The starting design was a nanobody set against a largely helical face of a sensory transduction regulator from Caloramator.

Target sequence: MEIDAKALVLMKRENGVLQEELGSYEIEEGLNLVYKAYVEDGKVYLFLTTKDDVTDEEFTQIYDMYDIEKYSQMGYKVEEIDDEYNPMWCVELDFVDDHEEMQERLNDVILFHNDEMNRIYEEIR

Starting nanobody: DVQLQASGGGSVQAGGSLRLSCVASQNIDSLAIVGWYRQVPGSQRERVALILFNGIIYAGSVEGRFTISRDNAKNSIYLQMNNLKPEDSAVYYCRAKRKDSYWGQGTQVTVSS

Here is the predicted structure of the unmutated complex.
Amino acid sequence: MEIDAKALVLMKRENGVLQEELGSYEIEEGLNLVYKAYVEDGKVYLFLTTKDDVTDEEFTQIYDMYDIEKYSQMGYKVEEIDDEYNPMWCVELDFVDDHEEMQERLNDVILFHNDEMNRIYEEIR
Amino acid sequence: DVQLQASGGGSVQAGGSLRLSCVASQNIDSLAIVGWYRQVPGSQRERVALILFNGIIYAGSVEGRFTISRDNAKNSIYLQMNNLKPEDSAVYYCRAKRKDSYWGQGTQVTVSS
């Protein structure tokens, strides 16, 4: 039984150092696309990437096709992360103490990312 | 604030159908997320169906049996539930989100064997 395989743990980070666990949240789908996540200064930083290594051509195609503007419609900031081997995005959310609300916000973002990656892969692979 | 009013719940025998409705107090055209969730007492609320921009996502347990839709002209979100099973019994909540989430007050669905 892989109980932790479906959970995303948010750790508090101060000055680059992880401190205590702030919560553990069930992620319905797409947890394998999460590279890392932490909370700093009341903000969740959620790093999302691809499921596998991509070619140089795919790298460019994925960034071009990814509908980054949808994040602002959900009320979130997003940044493309340069200097990584595979495409990567950092989504910034407010951290909220309400466990159910925090979990729903995390799932909203990860589900969007998973759906977007599936759409793109269907087109380019 | 967006207020959501859920309705359409009730009691049915297994194999039956129900249609849930959720009416919003304001225009829902620009909402990023609309959906239906359900909760059994003592458990966490679970996602049933979601419209996420142009995508529709179903929980695996309801795929093929439930259909989510929205009617922007009526500010309404619907859940058509077919081939209902006892395990579908729950309080069903509608949800709408721009930045914040807004939740309906729930409508009880009870499926008897």
């Amino acid at each position: 039984m892989e109980i932790d395989a479906k959970a995303l743990v948010l750790m508090k980070r101060e000055n680059g150092v992880l401190q205590e666990e702030l919560g553990s949240y069930e992620i319905e789908e797409g947890l394998n696309l999460v590279y890392k996540a932490y909370v700093e200064d009341g903000k969740v930083y959620l790093f999302l990437t691809t499921k596998d290594d991509v070619t140089d051509e795919e790298f460019t195609q994925i960034y071009d096709m990814y509908d980054i503007e949808k994040y602002s419609q959900m009320g979130y900031k997003v940044e493309e992360i340069d200097d990584e081997y595979n495409p990567m995005w950092c989504v910034e959310l407010d951290f909220v103490d309400d466990h159910e609300e925090m979990q729903e916000r995390l799932n909203d973002v990860i589900l969007f990312h998973n759906d977007e990656m599936n759409r793109i892969y269907e087109e380019i692979r | 604030d967006v207020q959501l009013q859920a309705s359409g719940g009730g009691s049915v025998q297994a194999g039956g159908s129900l249609r849930l409705s959720c009416v919003a107090s304001q225009n829902i055209d620009s909402l990023a997320i609309v959906g239906w969730y359900r909760q059994v007492p003592g458990s966490q609320r679970e996602r049933v169906a979601l419209i996420l921009f142009n995508g529709i996502i179903y929980a695996g347990s309801v795929e093929g049996r439930f259909t989510i839709s929205r009617d922007n002209a009526k500010n309404s979100i619907y859940l058509q539930m077919n081939n209902l099973k006892p395990e579908d019994s729950a309080v069903y909540y509608c949800r709408a989100k721009r930045k914040d989430s807004y939740w309906g007050q729930g409508t009880q669905v009870t499926v008897s064997s």

No experiment stands behind the structures or binding outcomes described here; all are computed predictions. Residues are numbered sequentially along each chain, not by an antibody scheme.

The nanobody covered two kinds of surface. On a hydrophobic patch, its CDR2 placed Leu52 against the target's Leu111 and Phe112, and Phe53 among Lys70, Gln73, Met74 and Phe112. On an acidic stretch, CDR3 Arg95 formed salt bridges with the target's Glu104 and Asp108, while framework Tyr37 and Trp103 leaned on Glu104 and CDR1 Ile33 on Asp108. Around these, binder Lys97 hydrogen-bonded to target Tyr76, and binder Arg45, Arg47 and Asp100 paired with target Glu100, Glu28 and Arg105, respectively.

## Mutant 1: L50D+I57L+R98H

In simulations of the complex, the L50D+I57L+R98H variant was predicted to bind far less favorably than the starting design, which remained the running best. Binder Leu50 and Ile57 had only grazed target Leu111, as Arg98 had target Met74. The mutant could not be placed reliably, so its contacts offered no explanation. An aspartate near an already acidic surface may have been costly, but the three mutations were not separated.

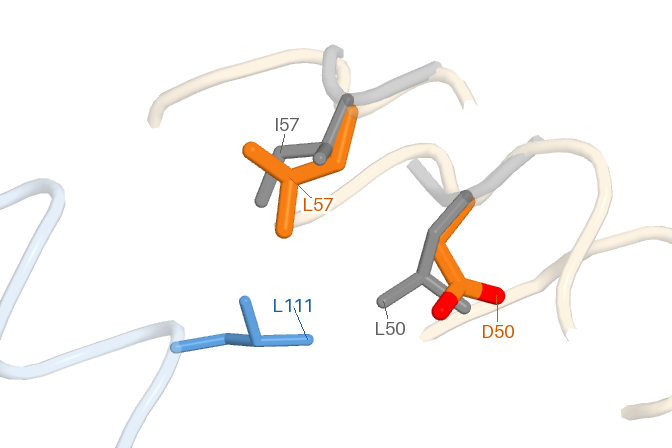
I57L and L50D overlaid on the earlier pose near target Leu111, with old side chains in gray, new ones in orange and target residues in blue. These views use one predicted model apiece and draw its polar contacts as dashes; the discussion ignores those that don't recur across predictions.

## Mutant 2: L52I+S101N

Per the model, L52I+S101N probably boosted affinity, and it became the running best. In CDR3, Ser101 had scarcely reached target Glu101, whereas the longer Asn101 hydrogen-bonded to target Glu104. Binder Ile52 kept target Phe112 but left Leu111, which binder Ile57 now covered. These gains presumably outweighed losses that included the salt bridge from binder Asp100 to target Arg105, though neither mutation could be credited alone.

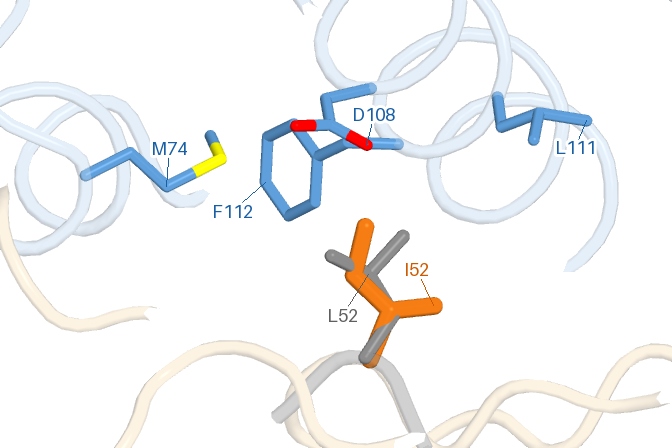
L52I with target Met74, Asp108, Leu111 and Phe112.

## Mutant 3: I57H

With I57H, the binder was predicted to grip the target far better, and the mutation was carried forward. At this CDR2 position, isoleucine had simply rested on target Leu111. Histidine kept that packing and added a hydrogen bond to target Asp115, while binder Tyr37 regained its hold on target Glu104. An imidazole offers both a flat face and polar nitrogens, which likely suited a spot where a leucine lies beside a carboxylate.

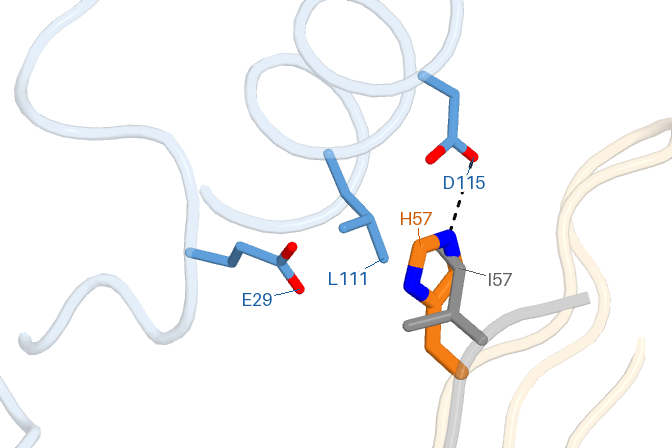
I57H with target Glu29, Leu111 and Asp115.

## Mutant 4: F53W+G55R+H57V

For mutant F53W+G55R+H57V, predicted binding was greatly diminished, and the running best stood. Within CDR2, Trp53 reached the same target residues as phenylalanine had. Val57 lost the hydrogen bond to target Asp115 and most of the packing on Leu111. Arg55 lay against Asp115 but brought its positive charge near target Arg119. Both the lost bond and the repulsion were plausible causes.

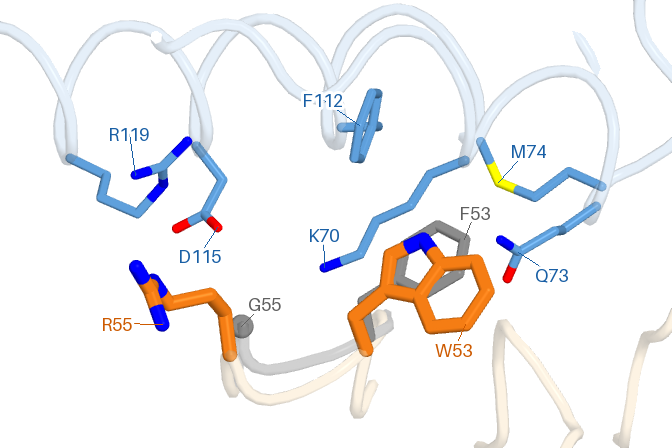
F53W and G55R with target Lys70, Gln73, Met74, Phe112, Asp115 and Arg119.

## Mutant 5: I52M

In simulations, the I52M variant was predicted to bind less favorably than the running best, and it was dropped. Binder Ile52 had touched target Asp108 and Phe112, and methionine reached Leu111 as well. Its neighbors shifted, however: binder Ile33 traded target Asp108 for Met74, and binder Phe53 gave up target Gln73 to binder Leu31. The longer, more flexible side chain may have disturbed more packing than it added.

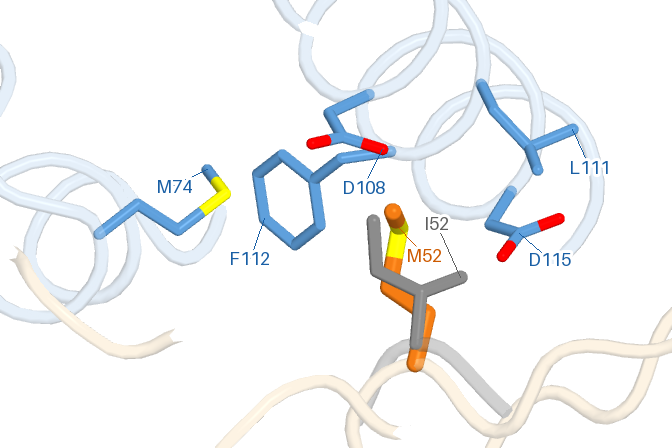
I52M with target Met74, Asp108, Leu111, Phe112 and Asp115.

## Mutant 6: I33Q+G55A

According to the model, I33Q+G55A probably lowered affinity sharply, so neither mutation was kept. In CDR1, Gln33 still lay against target Asp108, and in CDR2, Ala55 only brushed target Asp115, as glycine had. Binder Ile52 lost its contact with Asp108. Such small changes did not explain so large a drop.

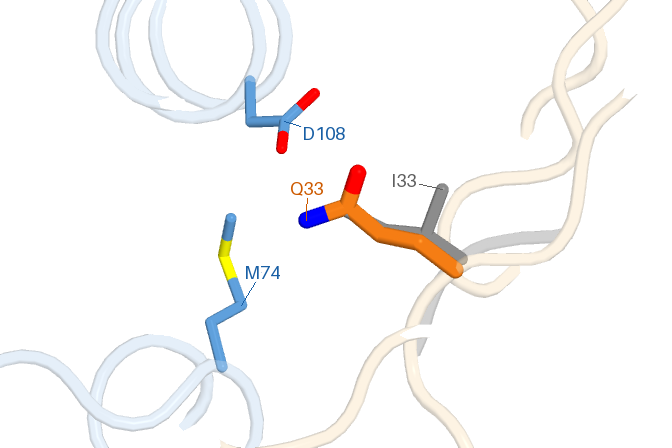
I33Q with target Met74 and Asp108.

## Mutant 7: K99V

With K99V, the binder was expected to grip the target about as well as before, and the running best kept its lysine. Either side chain at this CDR3 position rested on target Gly75, suggesting that the charge mattered little. Elsewhere, hydrogen bonds were exchanged: binder Asn101 replaced Tyr37 at target Glu104, and binder Gln44 reached target His99.

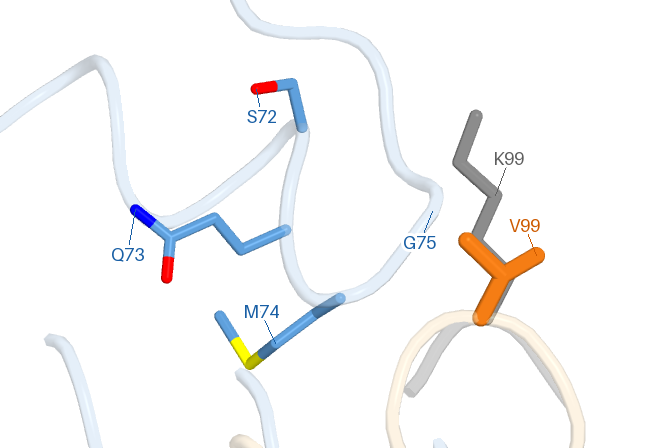
K99V with target Ser72, Gln73, Met74 and Gly75.

## Mutant 8: I52L+G55V+K97W

For mutant I52L+G55V+K97W, computed binding was enhanced, giving a new running best. The restored Leu52 traded target Asp108 for Leu111 while keeping Phe112, and Val55 packed against target Asp115, which glycine had hardly reached. In CDR3, Trp97 preserved lysine's hydrogen bond to the target's Met74 backbone and its contact with Tyr76, and also lay against Arg105. Binder Asp100 regained its salt bridge to that arginine, although it now sat near the like charge of target Glu101. Broader packing probably helped, but each mutation's share was unknown.

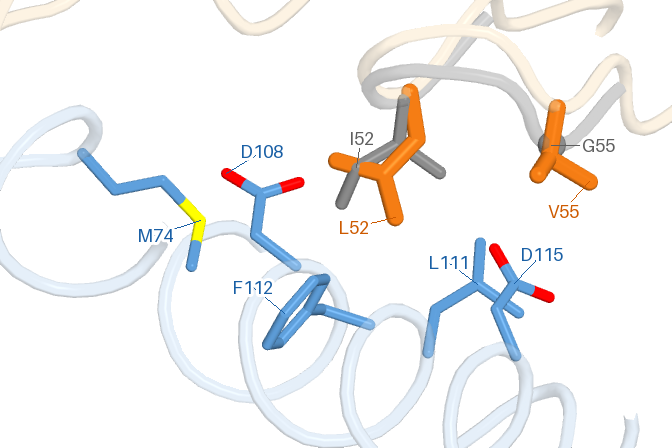
I52L and G55V with target Met74, Asp108, Leu111, Phe112 and Asp115.

## Mutant 9: L52S

In the simulated complex, the L52S variant was expected to bind less favorably than the running best, so leucine stayed. Binder Leu52 had covered target Leu111 and Phe112, whereas serine made only a glancing contact with Asp115. With no other contacts changing, the likely cause was that a small polar side chain left the hydrophobic patch poorly covered.

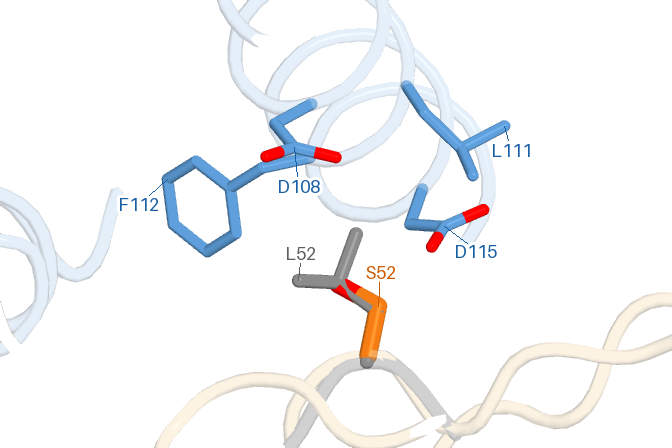
L52S with target Asp108, Leu111, Phe112 and Asp115.

## Mutant 10: L50F+L52I+R95I

Per the model, L50F+L52I+R95I probably cut affinity steeply, and it was set aside. No dependable bound structure emerged. Isoleucine at binder position 52 had been tolerated earlier, which pointed toward the other mutations. Ile95 could not replace arginine's salt bridges to target Glu104 and Asp108, and Phe50 added bulk where leucine had only skimmed target Leu111.

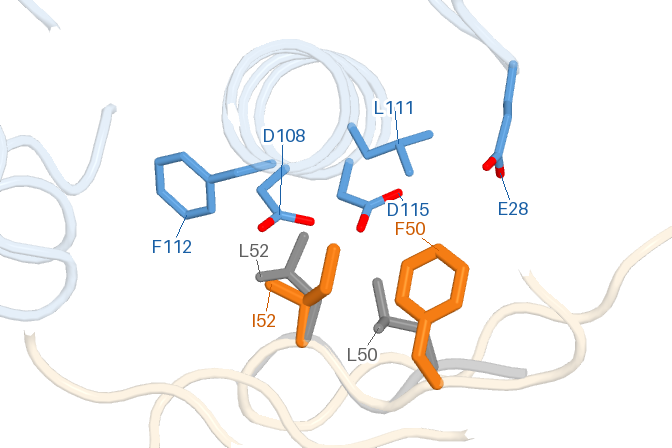
L52I and L50F with target Glu28, Asp108, Leu111, Phe112 and Asp115.

## Mutant 11: I33N+R95L+N101P

With I33N+R95L+N101P, the binder was predicted to grip far worse, leaving the running best unchanged. Its pose was too uncertain to read, but all three original residues had faced target acids: Ile33 at Asp108, Arg95 at Glu104 and Asp108, and Asn101, by now, at Glu101. Leucine carries no charge and proline cannot donate a hydrogen bond, so the acidic stretch may have been left short of partners.

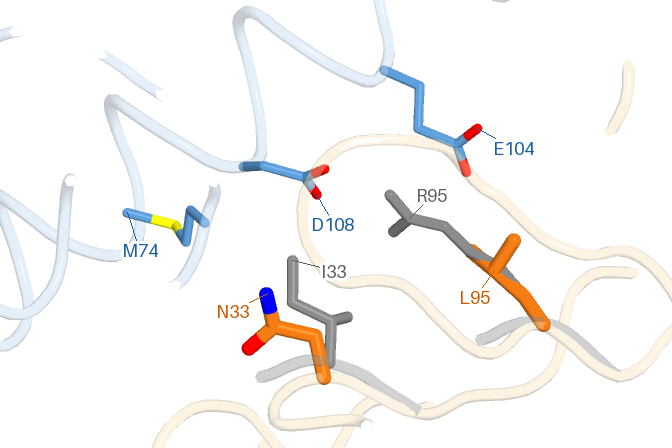
R95L and I33N overlaid on the earlier pose, with target Met74, Glu104 and Asp108.

## Mutant 12: F53M+W97M+K99H

For mutant F53M+W97M+K99H, modelled binding was diminished, and nothing was carried forward. Met53 kept most of phenylalanine's partners but lost target Gln73. Met97 held on to target Arg105 while losing Tyr76 and the bond to the Met74 backbone, and His99 sat only loosely near target Gly75. Flexible methionines may have been poor substitutes for broad, rigid rings, although no single mutation could be blamed.

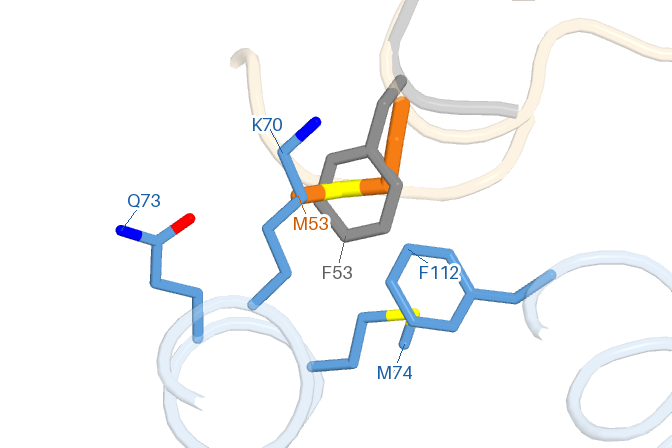
F53M with target Lys70, Gln73, Met74 and Phe112.

## Mutant 13: L50R+R95S+N101Y

In simulations, the L50R+R95S+N101Y variant was computed to bind less favorably than the running best, and it was not kept. Ser95 made no lasting contact, forfeiting the salt bridges to target Glu104 and Asp108. Binder Arg50, however, now paired with Asp108, and Tyr101 spread across target Glu101, Glu104 and Arg105, hydrogen-bonding to the helix backbone and to Asp108. These additions seemed to compensate only partly for the loss of Arg95.

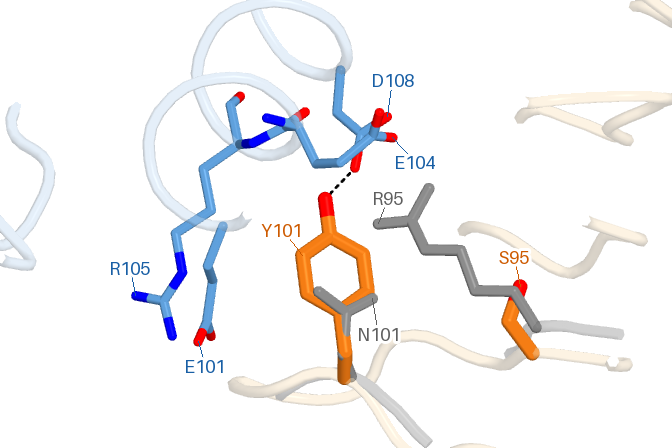
N101Y and R95S with target Glu101, Glu104, Arg105 and Asp108.

## Mutant 14: N101T

By the model's estimate, N101T probably left affinity about the same, and asparagine was retained. Threonine made a hydrogen bond to target Glu101 just as asparagine had, and no other contact changed. Either small polar donor apparently served at this CDR3 position.

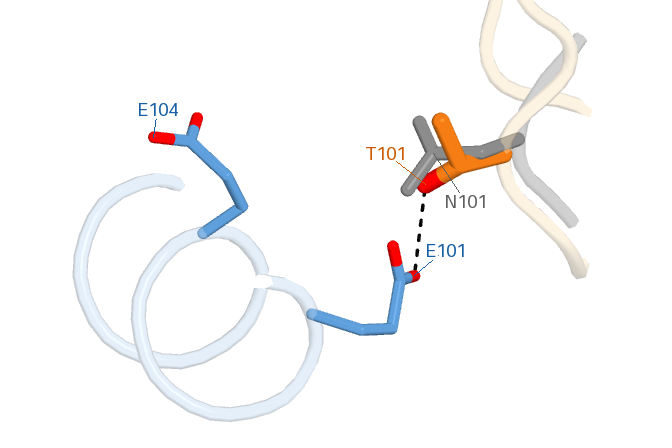
N101T with target Glu101 and Glu104.

## Mutant 15: F53Y+R95L+N101P

With F53Y+R95L+N101P, the binder's computed grip was far worse, and the running best stood. No trustworthy pose was obtained. Tyr53 added a hydroxyl to a ring that had nestled against target Met74 and Phe112, but its effect could not be judged. The mutant shared R95L+N101P with mutant 11, so lost bonds to target Glu101, Glu104 and Asp108 were a plausible common cause.

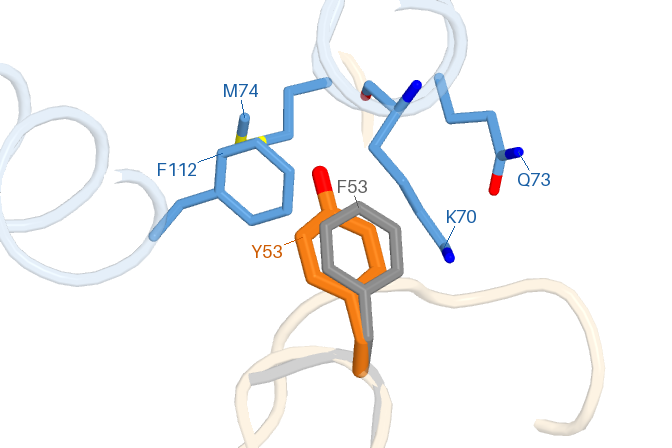
F53Y overlaid on the earlier pose, with target Lys70, Gln73, Met74 and Phe112.

## Mutant 16: H57K

For mutant H57K, predicted binding was greatly diminished, so histidine stayed. Lysine still lay on target Leu111, and in place of histidine's hydrogen bond it formed salt bridges with target Asp115 and Glu29. The contacts therefore did not explain the result. Perhaps immobilizing a flexible chain and stripping water from its charge cost more than the salt bridges returned.

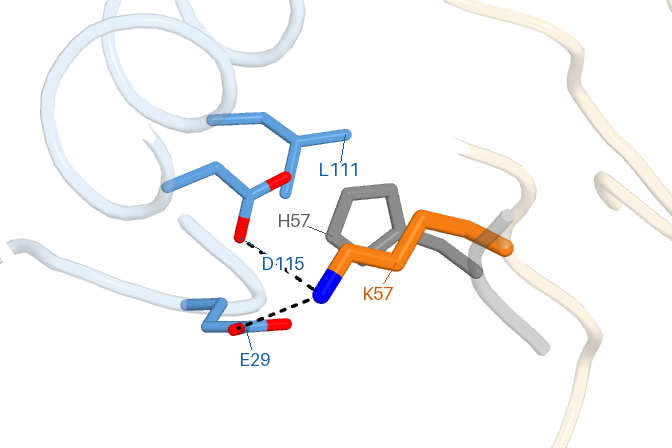
H57K with target Glu29, Leu111 and Asp115.

## Mutant 17: L50P

In simulations of the complex, the L50P variant was predicted to bind less favorably than the running best, and it was discarded. Leucine's faint contact with target Leu111 disappeared, and binder Tyr37 lost both its hydrogen bond and its packing with target Glu104. Proline restricts the backbone and lacks an amide hydrogen, so it may have distorted the base of CDR2 and the neighboring framework.

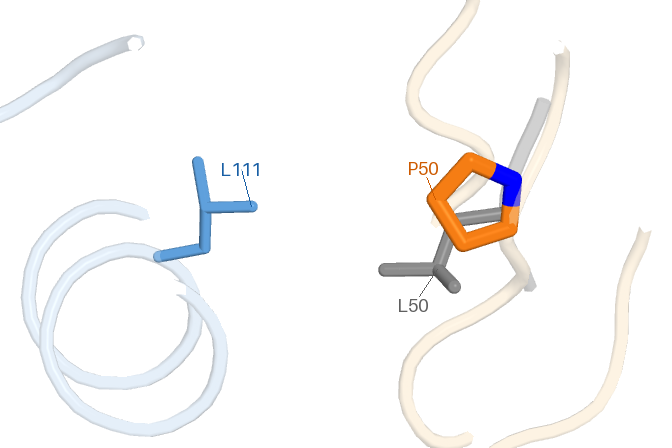
L50P with target Leu111.

## The design and its lessons

The best design overall was mutant 8, which was predicted to bind far better than the start and had a confidently modelled interface. It carried G55V+I57H+K97W+S101N, position 52 having returned to leucine.

Final nanobody: DVQLQASGGGSVQAGGSLRLSCVASQNIDSLAIVGWYRQVPGSQRERVALILFNVIHYAGSVEGRFTISRDNAKNSIYLQMNNLKPEDSAVYYCRAWRKDNYWGQGTQVTVSS

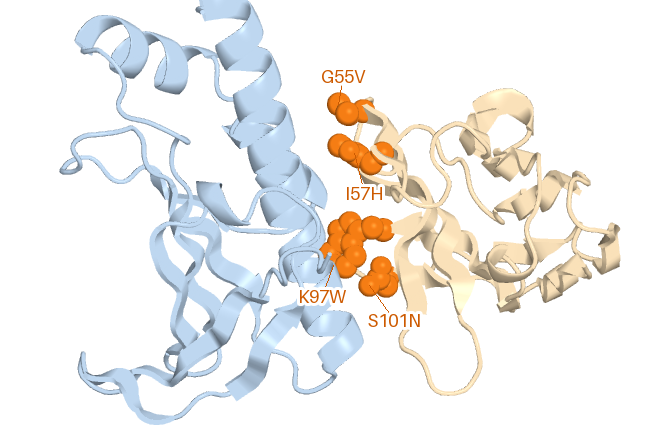
The whole final complex, with the target in pale blue, the binder in pale orange and side chains that differ from the start as orange spheres.

On the target's hydrophobic patch, the predictions favored a branched aliphatic residue, leucine or isoleucine, at binder position 52, with Phe53 against target Met74 and Phe112. The clearest single gain came from binder His57, which joined packing on target Leu111 to a hydrogen bond with Asp115. Binder Val55 on target Asp115, and Trp97 on target Tyr76 and Arg105, were favored only as part of a group.

On the acidic stretch, the predictions favored keeping binder Arg95 opposite target Glu104 and Asp108. Every mutant lacking it fared worse, although each also carried other mutations. A small hydrogen-bond donor, asparagine or threonine, suited binder position 101, while position 99 accepted lysine or valine.

The binder changes to avoid, on these predictions, were serine or methionine at 52, lysine at 57, proline at 50 and, less certainly, a polar residue at 33 or an arginine at 55 beside target Arg119. Acidic as this target was, extra salt bridges did not ensure better predicted binding: the model favored a well-placed arginine at 95, supported by closely fitting hydrophobic and aromatic side chains.